# Fitting a minibinder to a bacterial hemerythrin-like domain

A binder for this site had to cover a strip of greasy helical side chains without stranding the charges and backbone groups along its edges. Burying hydrocarbon is favorable, but a polar group stripped of water needs a new partner. The target was a bacterial hemerythrin-like metal-binding domain-containing protein. All structures and outcomes here were computed, so experiments might tell a different story.

Target sequence: MAIEWRTSYEIGVKQIDMQHKALFDKINDLLEACNSNKGKEEVINTINFLGDYVVTHFADEEKLQRESGYPEYAGHKAAHDKFVKDYESLKTRFEQEGISLNFVFTVNKVIVDWLIKHIGNADKAFGDFLKAKG

Starting binder: QKLGSSEEAKALLKAMELMAKRFLDEDDDDEEFKEYFEEQREKVREAIKNGDNEQAFFLFLAAMLKFALETMERKLQ

In silico complex, binder last:
């Protein structure tokens, strides 16, 4: 059931790779919370922890991008800012409407699918930049 | 204004049916995932039968999360 972290997911920056692994662990926690019959509050708490951790991760990554002179920093940060805005909208809607089919699709698409693709593409590109820089 | 209605339950079961057909039509031999998905479909049906539509939606979210993670894993290999 849980998805295994693989070294092929690593971008080559130790702090960021540790944080990406922790994000995968939190996504697996969300998967387990959804399968449990422990109530919607546990799922909400897990979603909140995932979101809070992502914000911390984004800040750390952006700092490293600025310090390294990453040319695509502005675009990378803009993608981060959009995610945070979408995440806050999702939380507000859930608080107002509760679980629904729309919520299921939105969580999967906006948060999880986006994070996985962002790590595999945009964060990988940053890792490649750092590797080329030497 | 909660949707535990017959309409949302039908939409959920239809979505799971379409996903199941997609997996059966692929040349992918990931038998473990196919078994997982069928187990989740039965859990969703049972939850709907018991009137626990909230749990049905969470079980479907778990299936969608698992599918997204499996798809990502293949792309990264």
């Amino acid at each position: 059931m849980a998805i295994e972290w693989r070294t092929s997911y690593e971008i080559g920056v130790k702090q960021i790779d540790m944080q990406h692994k922790a994000l995968f662990d939190k996504i697996n926690d969300l998967l387990e919370a959804c399968n449990s019959n422990k109530g919607k509050e546990e799922v909400i708490n897990t979603i909140n922890f995932l979101g809070d951790y992502v914000v911390t991760h984004f800040a750390d990554e952006e700092k490293l991008q600025r310090e390294s002179g990453y040319p695509e920093y502005a675009g990378h940060k803009a993608a981060h800012d959009k995610f945070v805005k979408d995440y806050e909208s999702l939380k507000t809607r859930f608080e107002q409407e509760g679980i629904s089919l729309n919520f299921v699709f939105t969580v999967n698409k906006v948060i999880v699918d986006w994070l996985i693709k962002h790590i595999g593409n945009a964060d990988k590109a940053f890792g490649d930049f750092l590797k080329a820089k030497g | 204004q909660k949707l535990g209605s017959s309409e949302e339950a039908k939409a959920l079961l239809k979505a799971m049916e379409l996903m199941a057909k997609r997996f059966l039509d692929e040349d992918d031999d990931d038998e473990e995932f196919k078994e997982y998905f069928e187990e989740q479909r039965e859990k969703v049906r049972e939850a709907i039968k018991n009137g626990d539509n909230e749990q049905a939606f969470f079980l479907f979210l778990a299936a969608m999360l698992k599918f997204a993670l499996e798809t990502m894993e293949r792309k990264l290999q």

The 77-residue binder laid its third helix along the site, with some help from its second. Every mutation below belongs to the binder, and each variant was compared with the working design, the best one up to that point.

## Leu61Met and Met64Asn

For Leu61Met with Met64Asn, the predicted call was no real difference. Met61 kept leucine's target contacts and added Ile99 and Phe103, while Asn64 stayed against the target's Phe105 but lost Asn108. Gains and losses may have cancelled, and the starting binder remained the working design.

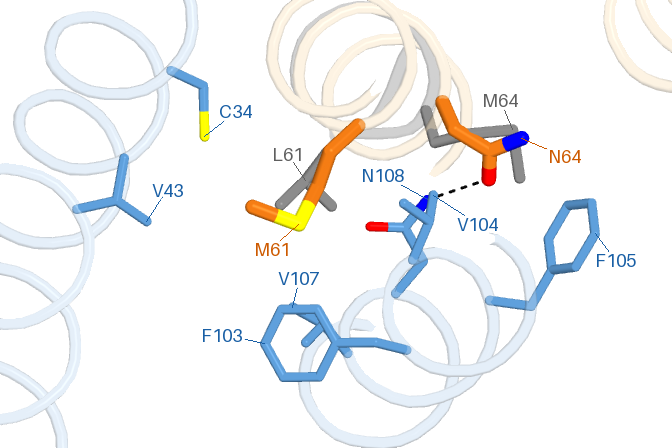
Leu61Met and Met64Asn near target Phe103, Val104 and Phe105, with old side chains gray, new ones orange and target residues blue. These views use one predicted model apiece and draw its polar contacts as dashes; the discussion ignores those that don't recur across predictions.

## Tyr36Asn and Lys66Met

Given Tyr36Asn and Lys66Met, the variant was expected to bind less well than the working design. Tyr36 had only grazed the target's Asn35, whereas Lys66 had hydrogen-bonded to the backbone of target Met1, which a methionine side chain cannot do. No reliable binding arrangement emerged, leaving the cause unsettled.

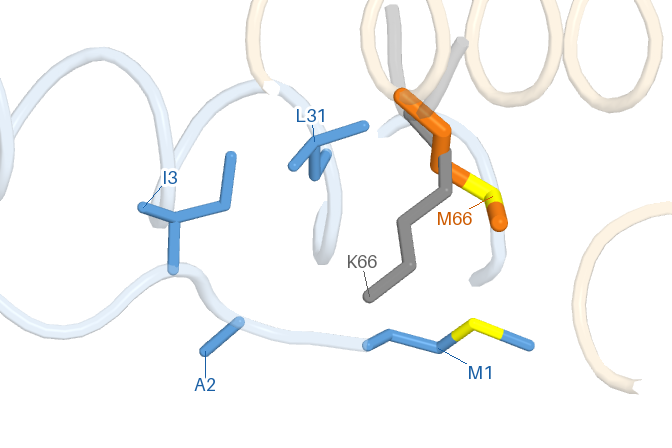
Lys66Met beside target Met1, Ala2, Ile3 and Leu31.

## Glu54Ile and Glu70Asp

Think of Glu54Ile with Glu70Asp as a predicted downgrade. The glutamates had rested against the target's Ile99 and Ile3, respectively. Isoleucine removed a charge and aspartate shortened a side chain, but the variant's placement was too uncertain to show which mattered.

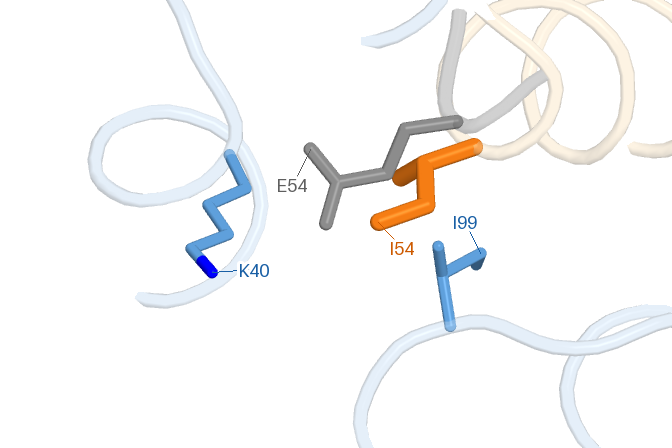
Glu54Ile near target Lys40 and Ile99, with the variant overlaid on the earlier design's pose.

## Lys2Arg and Leu61Arg

Lys2Arg with Leu61Arg drew a call of far worse predicted binding. Lys2 had been peripheral, but Leu61 had nestled among the target's Cys34, Val104 and Val107. The variant found no dependable fit, plausibly because burying arginine's charge in that nonpolar pocket was costly.

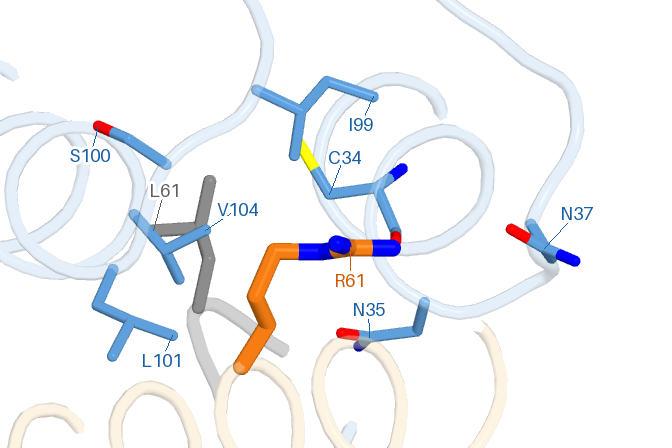
Leu61Arg near target Cys34, Ile99 and Val104.

## Asp52His, Met64Trp and Leu69Asn

With Asp52His, Met64Trp and Leu69Asn, modelled binding fell short of the working design, and the complex was poorly defined. Asp52 had hardly met the target. Tryptophan may have crowded target Phe105 and Asn108, or polar asparagine may have been a poor substitute for leucine against target Ile3 and Ile27.

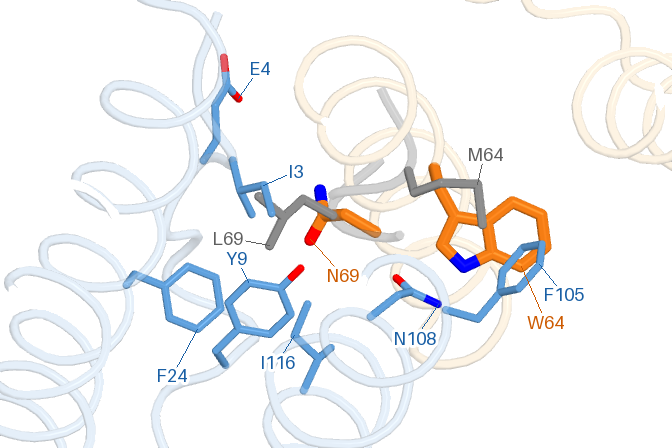
Leu69Asn and Met64Trp near target Ile3, Phe105 and Asn108.

## Leu65Ala and Lys66Met

Leu65Ala with Lys66Met amounted to a step down in predicted binding. Leu65 had covered the target's Leu30, Leu31 and Val112, so alanine probably left a hollow. Lysine's hydrogen bond was also removed, however, and no trustworthy structure was available to separate the effects.

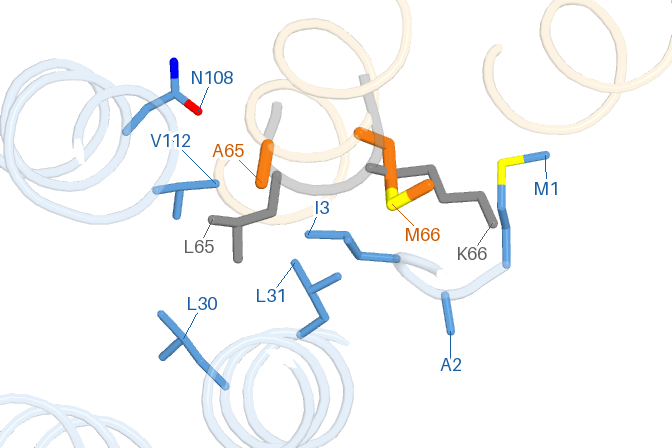
Leu65Ala and Lys66Met near target Met1, Leu30, Leu31 and Val112.

## Phe57Leu and Phe58Ile

For Phe57Leu with Phe58Ile, the call was better predicted binding. Leu57 preserved the contacts with target Ile99, Ser100 and Leu101. Ile58 kept target Cys34, Lys40 and Val43, exchanging Ile99 for Gly39, and the binder's Gln55 gained a hydrogen bond to target Asn37. Smaller hydrophobic side chains may have let the helix settle more comfortably. Both mutations entered the working design.

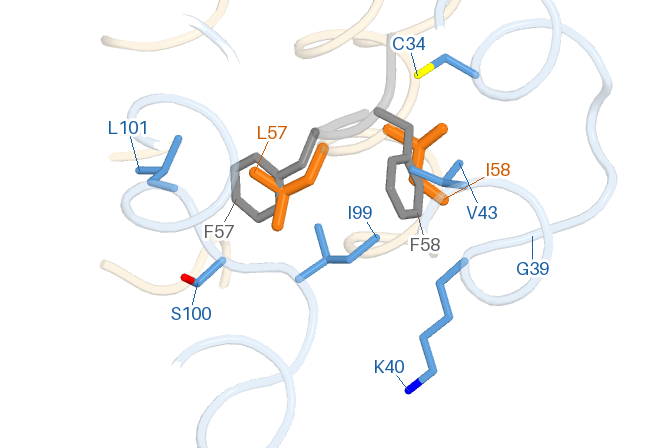
Phe57Leu and Phe58Ile against target Cys34, Lys40, Val43, Ile99 and Leu101.

## Leu61Met and Glu73Gln

Given Leu61Met and Glu73Gln, the variant was expected to surpass the working design. Met61 traded target Cys34 for Phe103, while the binder's Ala62 picked up Cys34. Position 73 gave up a salt bridge with target Arg6 for hydrogen bonds to Tyr9 and the Glu4 backbone, which glutamine's amide is well equipped to make. Both were carried forward, though neither could be credited alone.

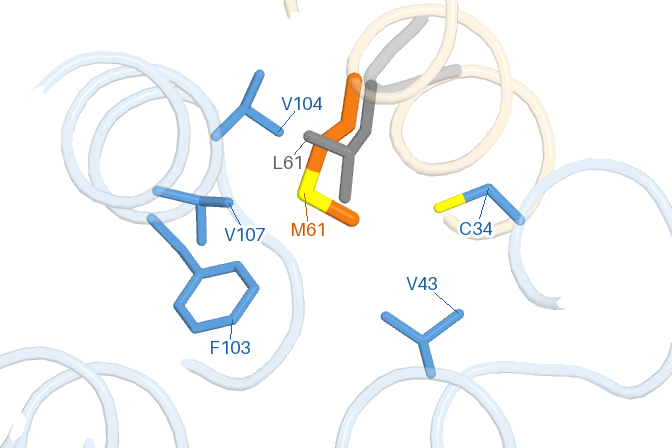
Leu61Met near target Phe103, Val104 and Val107.

## Leu12Met and Ala62Pro

Think of Leu12Met with Ala62Pro as a large predicted downgrade. Position 12 still only brushed target Leu101, and Pro62 still met target Cys34, although the binder's Ile58 lost target Val43. These shifts explained little. Proline lacks the backbone NH that a helix needs, so it probably strained the main binding helix.

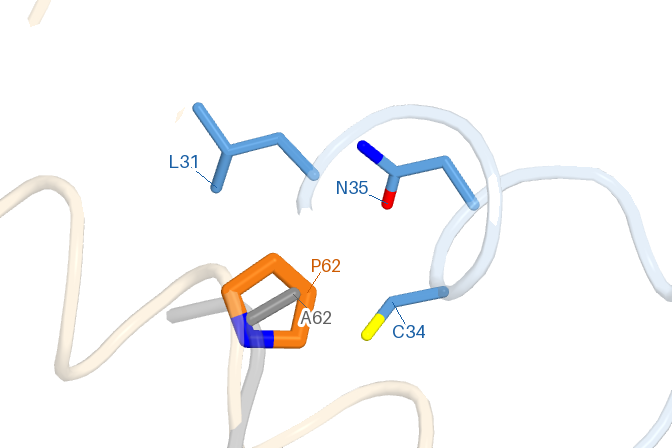
Ala62Pro beside target Leu31, Cys34 and Asn35.

## Phe60Leu, Leu65Phe and Met72Ser

Phe60Leu, Leu65Phe and Met72Ser together earned a far worse binding prediction. Leu60 kept target Val104 but lost the ring's reach to Leu101 and Phe105. Phe65 touched more of the target, yet lost Ile111 and may have been too bulky. Ser72 added a hydrogen bond to target Asp113. New contacts evidently did not guarantee a better fit.

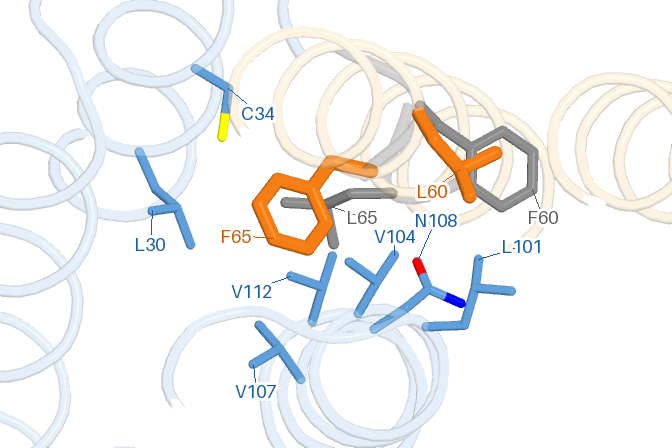
Leu65Phe and Phe60Leu near target Leu30, Leu101, Val104 and Val112.

## Glu32Ile and Ala62Pro

Given Glu32Ile and Ala62Pro, expected binding fell far below the working design's. Ile32 retained the contact with target Met1 and Pro62 added target Leu31, but the binder's Ile58 slipped off target Gly39 and Val43. A second large loss involving proline strengthened the case for helix distortion.

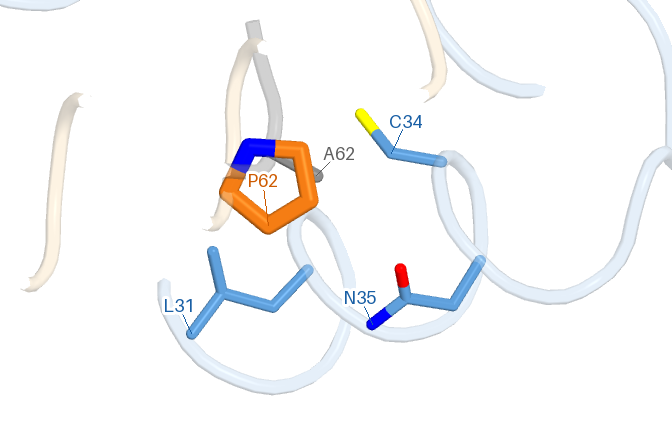
Ala62Pro near target Leu31, Cys34 and Asn35.

## Glu54Lys and Ala68Gly

Glu54Lys with Ala68Gly was a steep downgrade in modelled binding. Glu54 had lain against the target's Lys40 and Ile99; lysine lost those contacts and put a positive charge beside Lys40, suggesting repulsion. Position 68 had little target contact either way, but flexible glycine could also have loosened the helix.

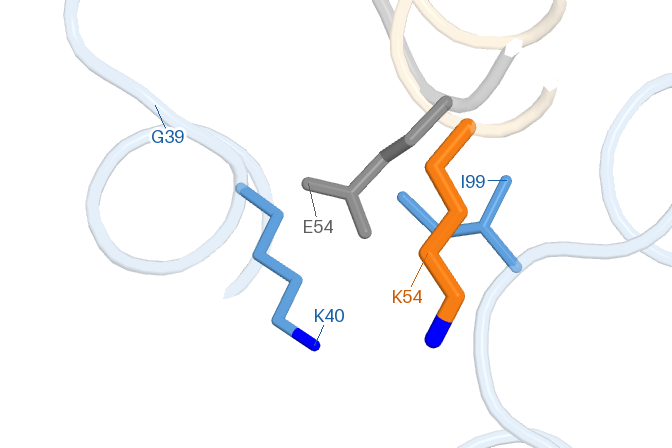
Glu54Lys beside target Gly39, Lys40 and Ile99.

## Lys66Met and Leu69Ile

For Lys66Met with Leu69Ile, the predicted call was better. Met66 replaced a hydrogen bond to the target's Ala2 backbone with nonpolar contact along Met1, Ala2 and Ile3. Ile69 kept leucine's target partners, Ile3 and Leu115. Both joined the working design. Lys66Met had appeared in two losing variants, so either its companions had caused those losses or its value depended on its surroundings.

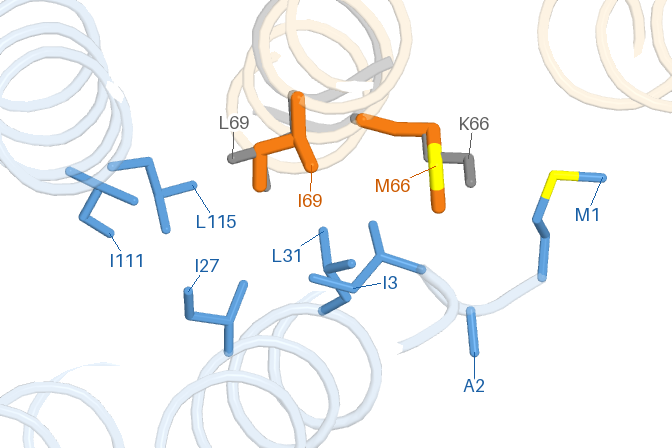
Lys66Met and Leu69Ile near target Met1, Ala2, Ile3 and Leu115.

## Ala62Glu and Leu65Ile

With Ala62Glu and Leu65Ile, the variant was expected to trail the working design. Glu62 reached target Asn35, while the binder's Gln40 lost its hydrogen bond there. Ile65 kept target Leu30 and Leu31 but exchanged Asn108 and Ile111 for Val112. Either the bulkier, charged glutamate or isoleucine's different branching could have disturbed the fit.

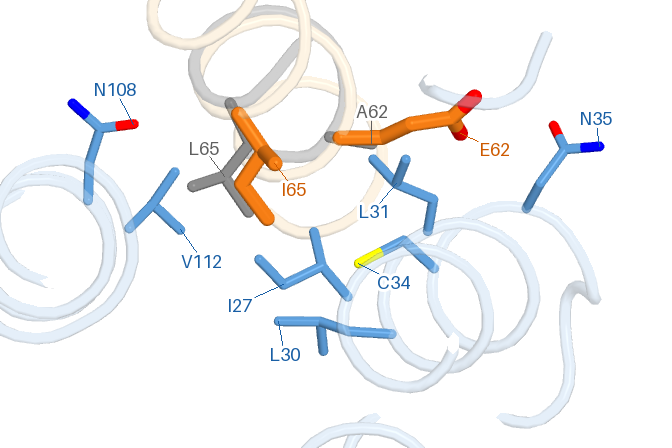
Leu65Ile and Ala62Glu near target Leu30, Leu31, Cys34 and Asn35.

## Gln55Gly and Met64Leu

Think of Gln55Gly with Met64Leu as roughly neutral for predicted binding. Gly55 largely withdrew from target Asn37, and Leu64 kept target Phe105 and Asn108, though a backbone hydrogen bond to the latter disappeared. Both positions seemed fairly tolerant, and the working design stayed unchanged.

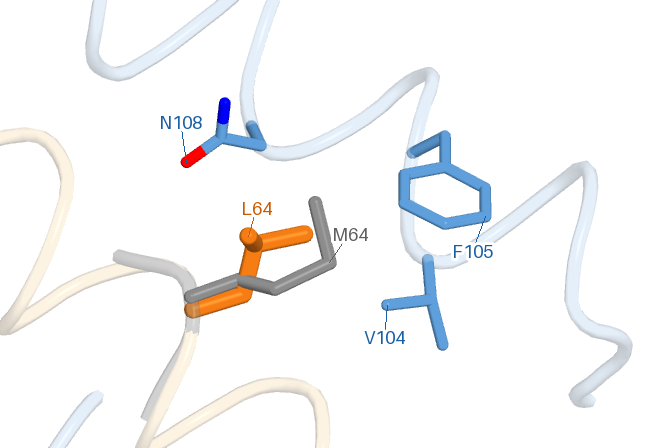
Met64Leu against target Val104, Phe105 and Asn108.

## Phe33Leu, Lys43Arg and Met72Glu

Phe33Leu, Lys43Arg and Met72Glu drew a call of better predicted binding. Leu33 maintained contact with target Met1. Arg43 hydrogen-bonded to the backbone of target Asn35, where lysine had made no lasting contact. Glu72 kept target Ile116 and swapped Leu115 for Lys117, whose positive charge may have welcomed it, although no salt bridge appeared. All three were kept, their individual shares unknown.

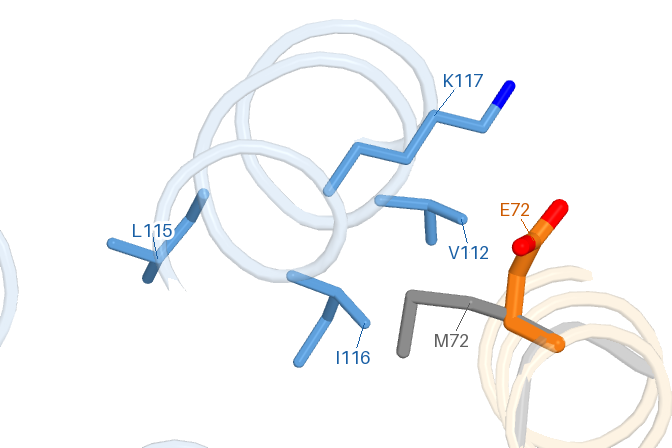
Met72Glu near target Leu115, Ile116 and Lys117.

## The final design and what the target wants

That last variant was the best overall, predicted to bind far better than the starting design through a confidently modelled interface. It carried Phe33Leu, Lys43Arg, Phe57Leu, Phe58Ile, Leu61Met, Lys66Met, Leu69Ile, Met72Glu and Glu73Gln.

Final binder: QKLGSSEEAKALLKAMELMAKRFLDEDDDDEELKEYFEEQRERVREAIKNGDNEQALILFMAAMLMFAIETEQRKLQ

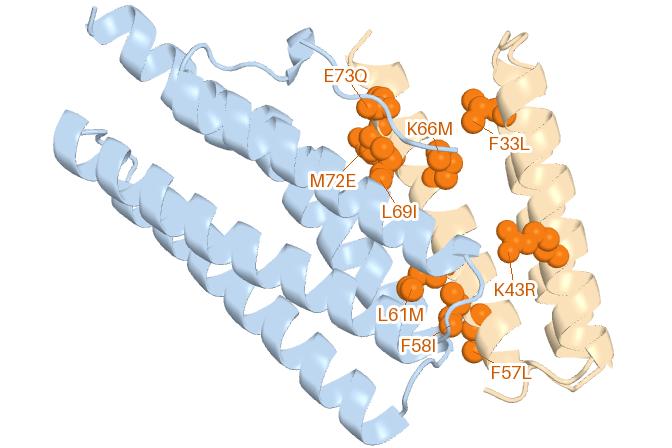
The final complex, with the target pale blue, the binder pale orange and side chains that differ from the start as orange spheres.

The predictions favored an unbroken helix with medium-sized hydrophobic side chains along its center. Binder Leu57, Ile58 and Met61 covered the target from Cys34 and Val43 across to Ile99 and Val107, with Phe60 alongside. Leu65 suited target Leu30, Leu31 and Ile111, and every variant replacing it fared worse. Met66 and Ile69 met the target's N-terminal segment, while position 64 tolerated leucine or asparagine.

At the edges, the predictions favored complementary polar groups: binder Glu54 forming a salt bridge with target Lys40, Glu72 near target Lys117, Gln73 reaching the target's Glu4 backbone, and Gln40 and Arg43 hydrogen-bonding to target Asn35. Because mutations came in groups, the cautions remain inferences. The predictions argued most strongly against proline at binder position 62, a buried charge at 61, a positive charge at 54, and reshaping the leucine at 65.